# Designing a minibinder for a Zunongwangia DUF5640 protein

An arginine on a short loop stands out in this binding site as its only positively charged residue. It belongs to a DUF5640 domain-containing protein from Zunongwangia, the target of a 64-residue minibinder. All structures and changes in binding described here come from computation, and none has been checked by experiment.

Target sequence: MKKLFFCLGILLFFLTTSCNSDDGYDADPDLETRRKWLVNENEWKFSGLNFIDVNESDPAIIANLEQQLKNSLEQNVYIFNEDGTGSLIARQNRYAFNFKVSETEITLTGGIQDVWNGYDIDNGALTFFTKGESYISGKNLSYAVRLTYK

Starting binder: DDLDDDLDDLLFLFDHAVLFRGVDPDTALERIRREFGLDDEAFRRVVAYLRENADSGIEFRPPQ

The predicted pose of the binder on its target:
């Protein structure tokens, strides 16, 4: 009951800006290996972020944005299951999703909707790029960021 | 106590809207009020919780 209502609310807030989910269309045996690495790790815990681009030049504003994003992501844990289901644990709540792994992206659907571009999986480290916008201190800041889970 | 169980979910939604989707905090609050059907008392409780627990860089206005 609570999770059903929350899933509806999440869908309304997580509007996808899928402007570039293009052709990761390859039946590649390496996809099975990458998928296996993703699933074999028990939990993927947020480890860090690095900005690729930010529409701001003031280091103090960038540092504040970085701290705000880290605070929001700090408790995130992702779990991926062999059957194609997964969970995000955030704060004290669990949000279910389905996932697919392609050559160029990991796609999450369901309770969490997201597309992880440029992902890499390497013995206990999952990294990917995402783009976002923050409304912070009366400013709209656009960024591209590399996220790391371990 | 249904609202207490929802507060952390609402905090997650609020932070995500503001920090990852660039939604103005007042707009995010209004969406929460409307989508969850909060009466005035429940809304004030939600706003108070979000003001206390949301990131310090997010600016709030008092509930109307």
């Amino acid at each position: 009951m609570k999770k059903l209502f929350f899933c509806l609310g999440i869908l309304l807030f997580f509007l996808t800006t899928s402007c570039n989910s293009d052709d990761g269309y390859d039946a590649d045996p390496d996809l099975e290996t990458r998928r296996k690495w993703l699933v074999n790790e028990n939990e993927w815990k947020f480890s860090g972020l690095n900005f690729i681009d930010v529409n701001e030049s003031d280091p103090a504003i960038i540092a504040n944005l970085e701290q705000q994003l880290k605070n929001s992501l700090e408790q995130n844990v992702y779990i991926f299951n062999e059957d194609g289901t997964g969970s995000l644990i955030a704060r004290q709540n669990r949000y279910a999703f389905n996932f697919k792994v392609s050559e160029t992206e990991i796609t999450l659907t369901g309770g969490i909707q997201d597309v992880w571009n440029g992902y890499d999986i390497d013995n206990g480290a999952l990294t990917f790029f995402t783009k976002g916008e923050s409304y912070i201190s009366g400013k709209n800041l656009s960024y591209a960021v590399r996220l790391t889970y371990k | 106590d249904d609202l207490d169980d929802d507060l952390d979910d609402l905090l997650f939604l609020f932070d995500h809207a503001v920090l990852f989707r660039g939604v103005d905090p007042d707009t995010a609050l209004e969406r929460i009020r409307r989508e969850f059907g909060l009466d005035d008392e429940a809304f004030r409780r939600v706003v108070a919780y979000l003001r206390e627990n949301a990131d310090s860089g997010i600016e709030f206005r008092p509930p109307q």

That arginine is the target's R91, which initially forms a salt bridge with binder D15. The binder's first helix lies across target strand residues L88, A90 and Y95 and helix residues Q68, L69, S72 and L73. Binder residues 18 to 22 also make backbone hydrogen bonds with the target strand running from E133 to Y135.

Every swap is in the binder. Each mutant is built on, and compared with, the current lead, meaning the best design so far.

## The face of the first helix

What does F20Y/S56P do to the starting design? It is predicted to impair binding severely, and no reliable complex emerges. Binder F20 rests against target L69, S72 and L73, while loop residue S56 only grazes target Q68. Tyrosine may bring a hydroxyl into a greasy spot, and proline may constrain the loop, but their effects cannot be separated.

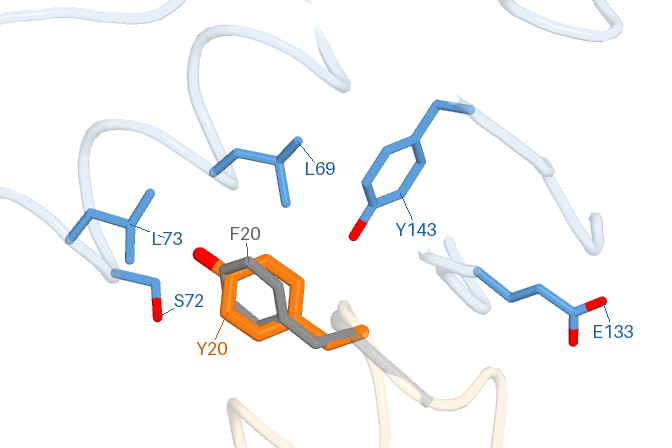
F20Y with target L69, S72, L73, E133 and Y143, showing the old side chain in gray, the new one in orange and target residues in blue. Throughout, dashed lines are the polar contacts of just the one model drawn; some don't hold up in repeat predictions, and the text doesn't count them.

How does L11K fare? Predicted affinity falls sharply, with no dependable binding position. Binder L11 lies against target R91, whose long side chain offers a partly nonpolar surface. Lysine probably spoils this by placing one positive charge beside another.

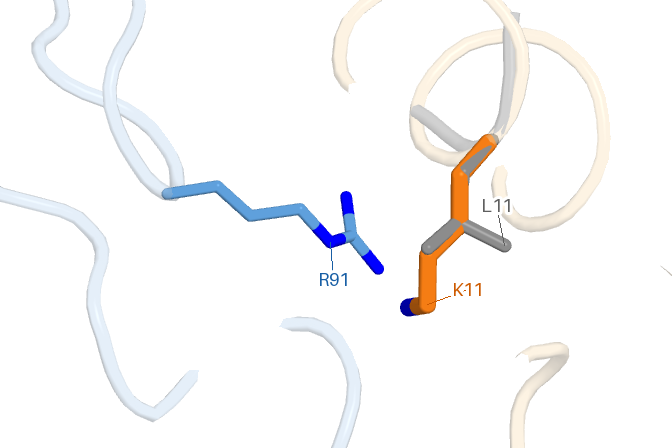
L11K with target R91.

What happens with F12L, at the next position? Predicted affinity falls, and the placement becomes uncertain. Binder F12 covers target L88, A90 and Y95. Leucine is also hydrophobic, so the loss suggests that this patch needs the size and flat shape of the ring.

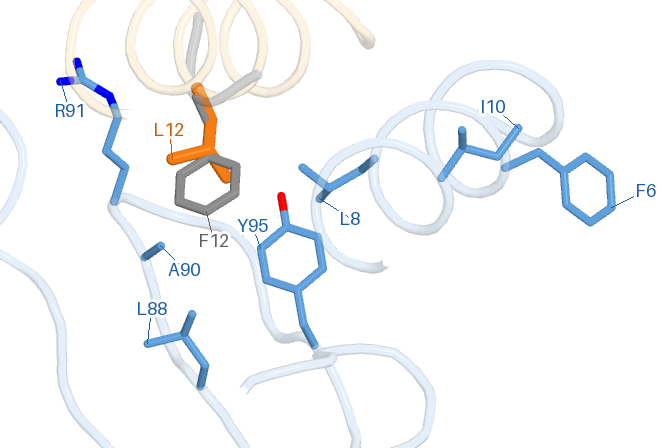
F12L with target residues including L88, A90, R91 and Y95.

## The rim and the aromatic contacts

What follows from D5R/N53E, in the first and third helices? The pair is predicted to improve binding and becomes the current lead. Neither original residue has a steady target contact. Now binder R5 brushes target N93, and binder E53 forms a salt bridge with target R91. Binder D8 also pairs with R91 and binder D9 settles against target Y95, though binder D55 loses its hydrogen bond to target Q68. Negative charge around R91 is a plausible benefit, but neither swap can take sole credit.

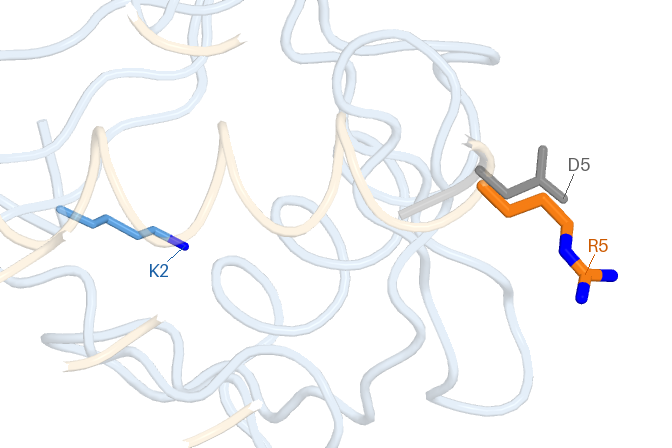
D5R with target K2.

How does the new lead respond to F20R/A54V? Predicted affinity drops steeply, leaving no trustworthy pose. Binder F20 lies on target L69 and L73, poor neighbours for a charged arginine, whereas loop residue A54 makes no lasting contact. That casts suspicion on F20R without isolating it.

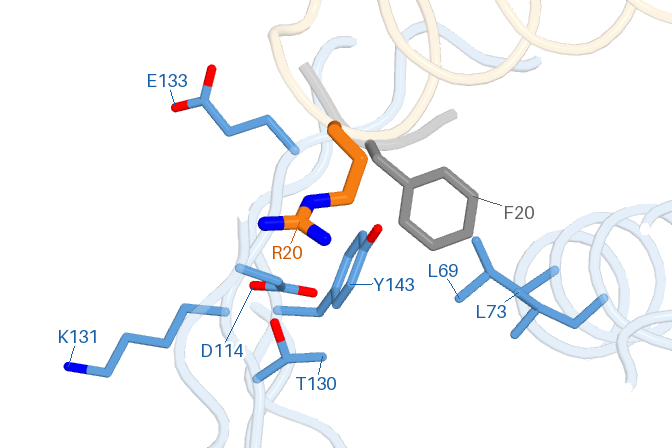
F20R with target residues including L69, L73, E133 and Y143.

What about F12M/D24N? This mutant is predicted to impair binding greatly and cannot be placed reliably. In the current lead, binder F12 reaches target I112 as well as L88, A90 and Y95, while loop residue D24 just skims target Y135. Flexible methionine may replace the ring poorly, although removing the aspartate's charge could also contribute.

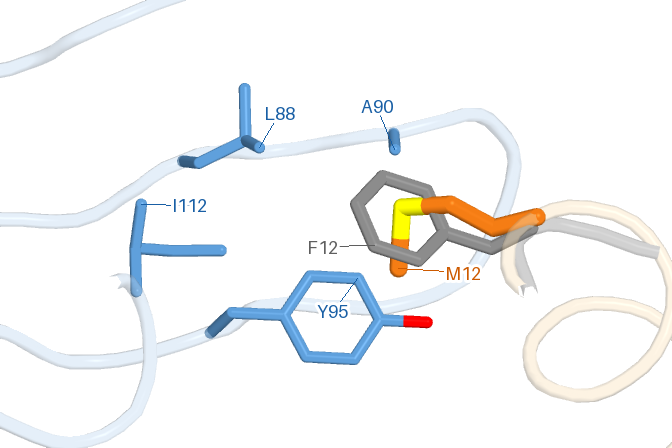
F12M with target L88, A90, Y95 and I112.

What is the effect of L13R, in the first helix? Predicted affinity rises, and the swap is carried forward. Neither side chain touches the target steadily. Elsewhere, binder G57 gains a backbone hydrogen bond with target S137, while binder D9 loses its hydrogen bond to target N93 and its packing on Y95. These mixed changes do not explain the gain.

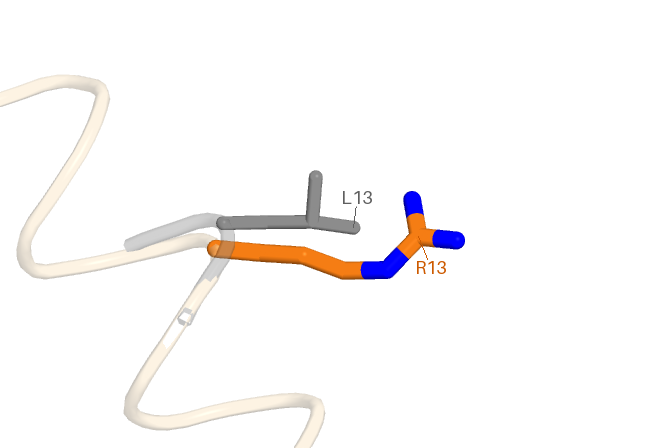
L13R, with no target residue close enough to be drawn.

Where does F12Y/P25K leave the design? Far behind the current lead in predicted affinity, and without a settled pose. Tyrosine keeps the ring but adds a hydroxyl to the patch formed by target L88, A90, Y95 and I112. Lysine replaces a proline in the binder's second helix that rests on target Y135. Either change could disturb packing.

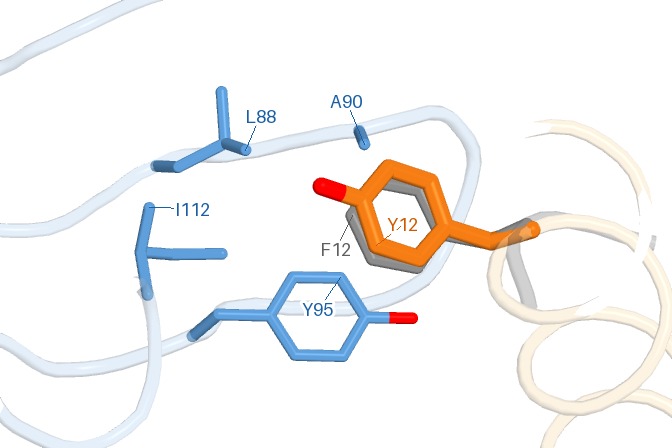
F12Y with target L88, A90, Y95 and I112.

## Beside the target's helix and strand

What comes of D15Y/D24E? Together they are predicted to improve binding, and both enter the current lead. By this stage binder D15 sits against target S72, and the larger tyrosine covers both N71 and S72. Binder E24 packs on target Y135 just as D24 does. Binder L19 gains contact with target L69, while binder D8 loses its salt bridge to target R91 and its packing on Q92. Broader coverage of the target's helix may explain the gain, though the swaps are only tested together.

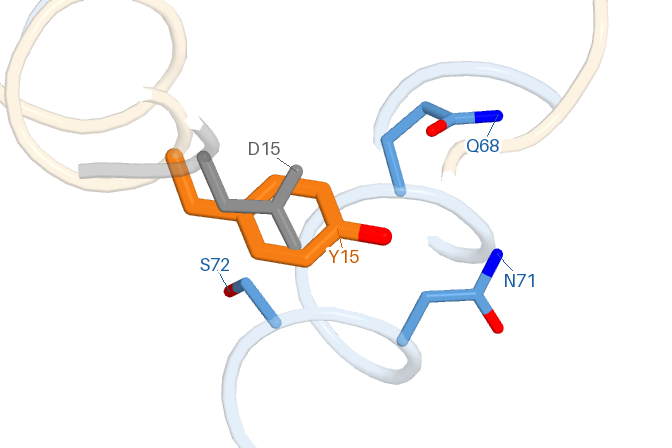
D15Y with target Q68, N71 and S72.

How does A54V perform alone? Predicted affinity rises, so valine joins the current lead. Neither residue makes steady contact with the target, and any effect on the binder's loop shape is conjecture. The result does strengthen the case against arginine in the earlier F20R/A54V mutant.

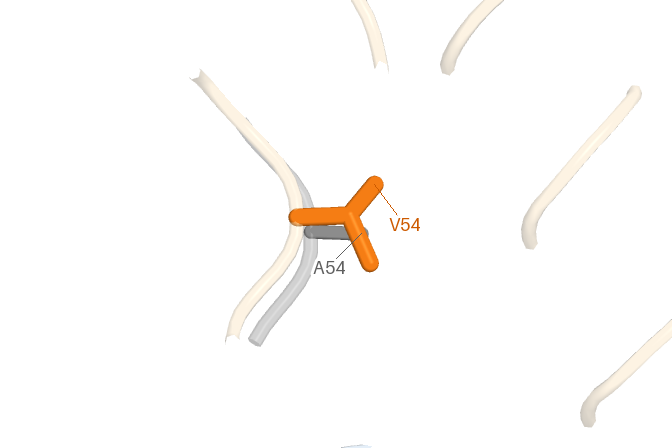
A54V, which has no target residue near enough to be shown.

What happens with the neighbouring swaps F20R/R21K? They are predicted to impair binding heavily, with no credible complex. Both positions hydrogen-bond to target E133 through the backbone, which a new side chain can in principle preserve. Position 20, however, also loses the ring that covers target L69 and L73.

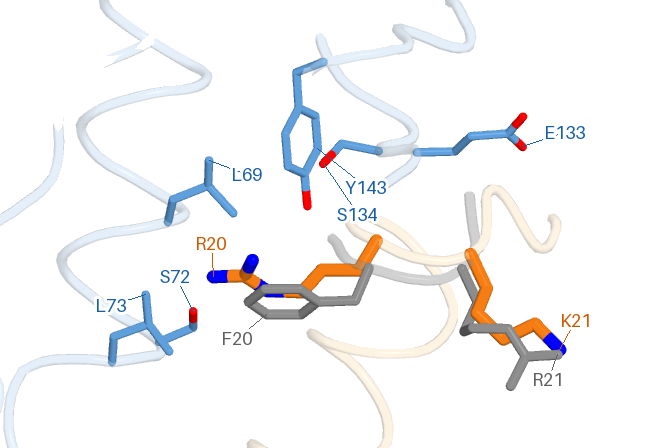
F20R/R21K with target residues including L69, L73 and E133.

## Polar contacts and nearby packing

What does D2E/D9A do to the first helix's grip? Predicted affinity falls a long way, and the pose is unresolved. Binder D2 has no regular target partner, but binder D9 hydrogen-bonds to target Y95. Alanine cannot make that side-chain bond, so it is the likelier cause.

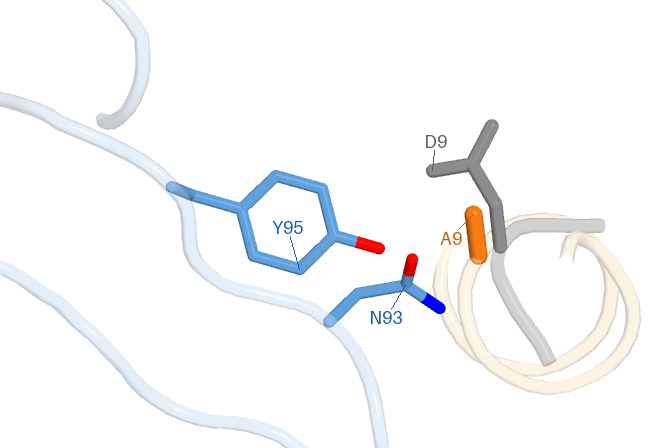
D9A with target N93 and Y95.

How does D9A/R21K compare with the current lead? It too brings a large fall in predicted affinity and no reliable placement. The binder again loses the carboxylate that bonds to target Y95, while lysine keeps the charge at position 21, whose backbone meets target E133. The shared swap points toward D9A.

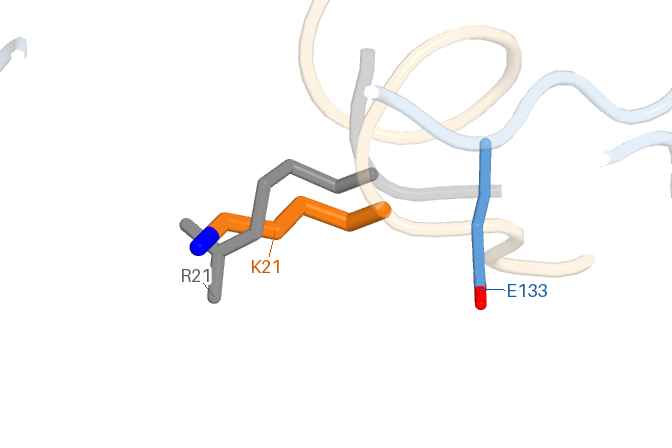
R21K with target E133.

What results from F12Y/F20M? The pair is predicted to impair binding severely, and no convincing complex forms. It adds a hydroxyl over target L88, A90, Y95 and I112 and removes the ring over target L69 and L73. With both hydrophobic patches altered, the loss cannot be assigned to either.

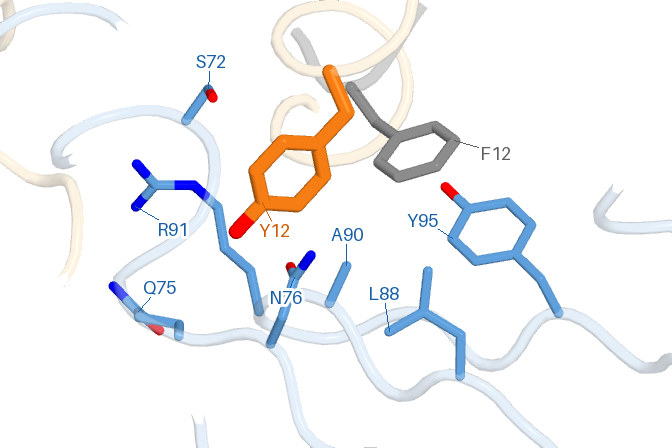
F12Y with target residues including L88, A90, R91 and Y95.

What is the effect of E53Q? Predicted affinity plunges, and the binder's position becomes uncertain. Binder E53 now makes only glancing contact with target R91, so the contacts hardly account for so large a loss. Glutamine is similar in size but neutral, suggesting that the negative charge matters even without a steady salt bridge.

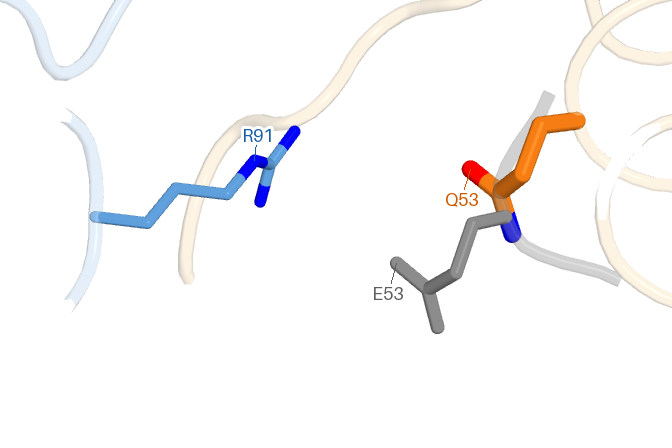
E53Q with target R91.

How does R21K behave by itself? Predicted affinity is essentially unchanged, and the current lead keeps arginine. The backbone hydrogen bond to target E133 survives, although binder Y15 loses contact with target N71. This tolerance implicates F20R and D9A in the earlier mutants containing R21K.

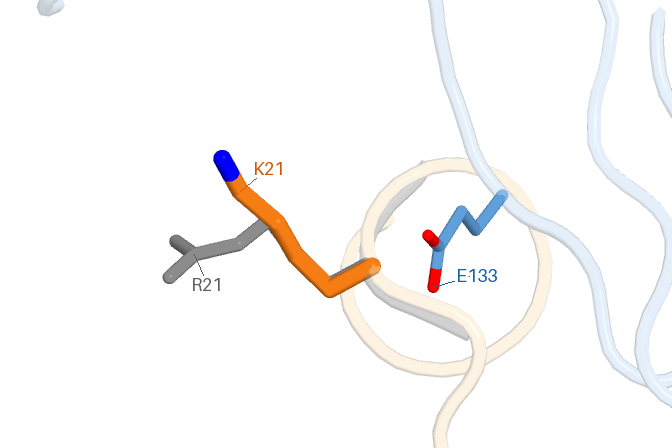
R21K shown with target E133.

What about D4S/L11W, both in the first helix? The combination is predicted to impair binding. Binder D4 scarcely reaches target Q92, whereas S4 hydrogen-bonds to it. Binder W11 keeps the contact with target R91 and extends to S72, and binder Y49 gains a hydrogen bond to R91, but binder Y15 slips off target N71. Tryptophan may crowd its neighbours, or the lost negative charge may matter. Added contacts do not guarantee a better prediction.

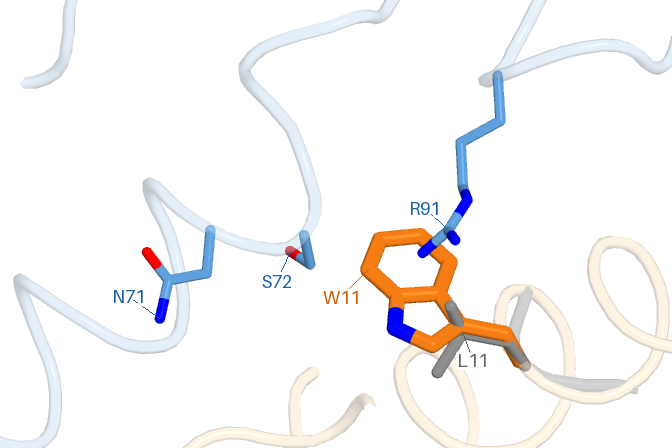
L11W with target N71, S72 and R91.

What does D9A do alone? Predicted affinity falls sharply, with no dependable pose. This swap is therefore enough to account for the losses in both double mutants that contain it. The missing hydrogen bond to target Y95 is the likely reason.

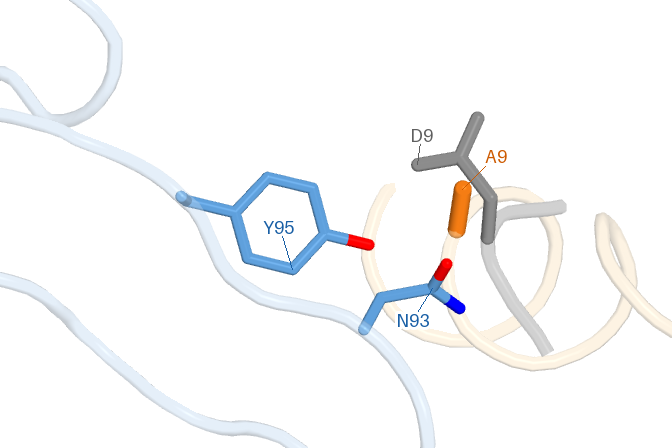
D9A shown with target N93 and Y95.

How does F20Y/R21S fare? It is predicted to impair binding greatly and yields no reliable complex. Tyrosine again brings a hydroxyl toward target L69 and L73, while serine removes the positive charge at the position whose backbone bonds to target E133. F20Y is the common thread with F20Y/S56P, but serine's role remains unresolved.

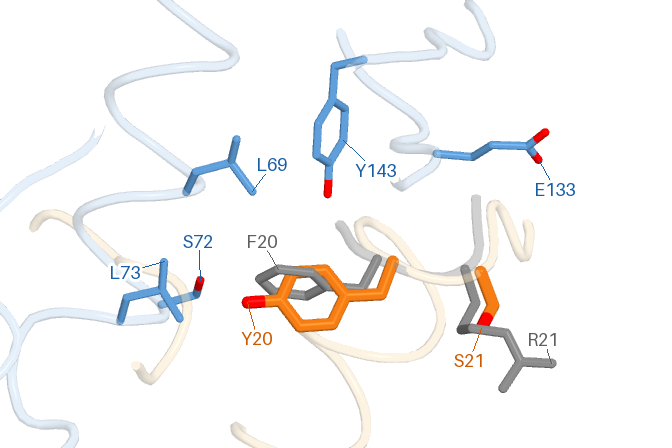
F20Y/R21S with target L69, S72, L73, E133 and Y143.

## What the target wants

The best design overall carries D5R/L13R/D15Y/D24E/N53E/A54V. Its predicted affinity is far above that of the starting binder, and its interface is modelled with confidence.

Final binder: DDLDRDLDDLLFRFYHAVLFRGVEPDTALERIRREFGLDDEAFRRVVAYLREEVDSGIEFRPPQ

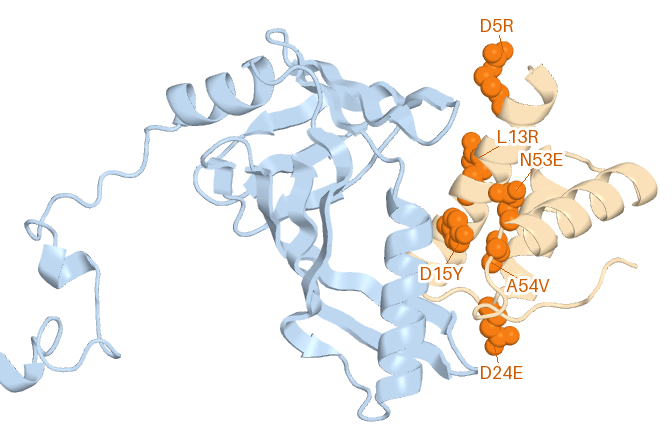
The final complex, with the target in pale blue, the binder in pale orange and side chains that differ from the start as orange spheres.

The predictions favor phenylalanine at binder position 12, over target L88, A90, Y95 and I112, and at position 20, over target L69 and L73. Every mutant altering either ring loses predicted affinity, although only F12L is tested alone. Binder V18 and P25 rest on target Y135, and binder L19 on target Q68, L69 and I136, while backbone hydrogen bonds tie this part of the binder to the target's strand. Position 21 accepts either arginine or lysine.

Around this core, the predictions favor binder D9 for bonding to target Y95, and binder L11 and E53 near target R91. Binder Y15, lying on target N71 and S72, is favored together with E24, as R5 is with E53. Binder R13 and V54 help without steady target contact.

The changes to avoid, on these predictions, are replacing either phenylalanine, putting lysine beside target R91, and removing the carboxylate at binder position 9 or 53.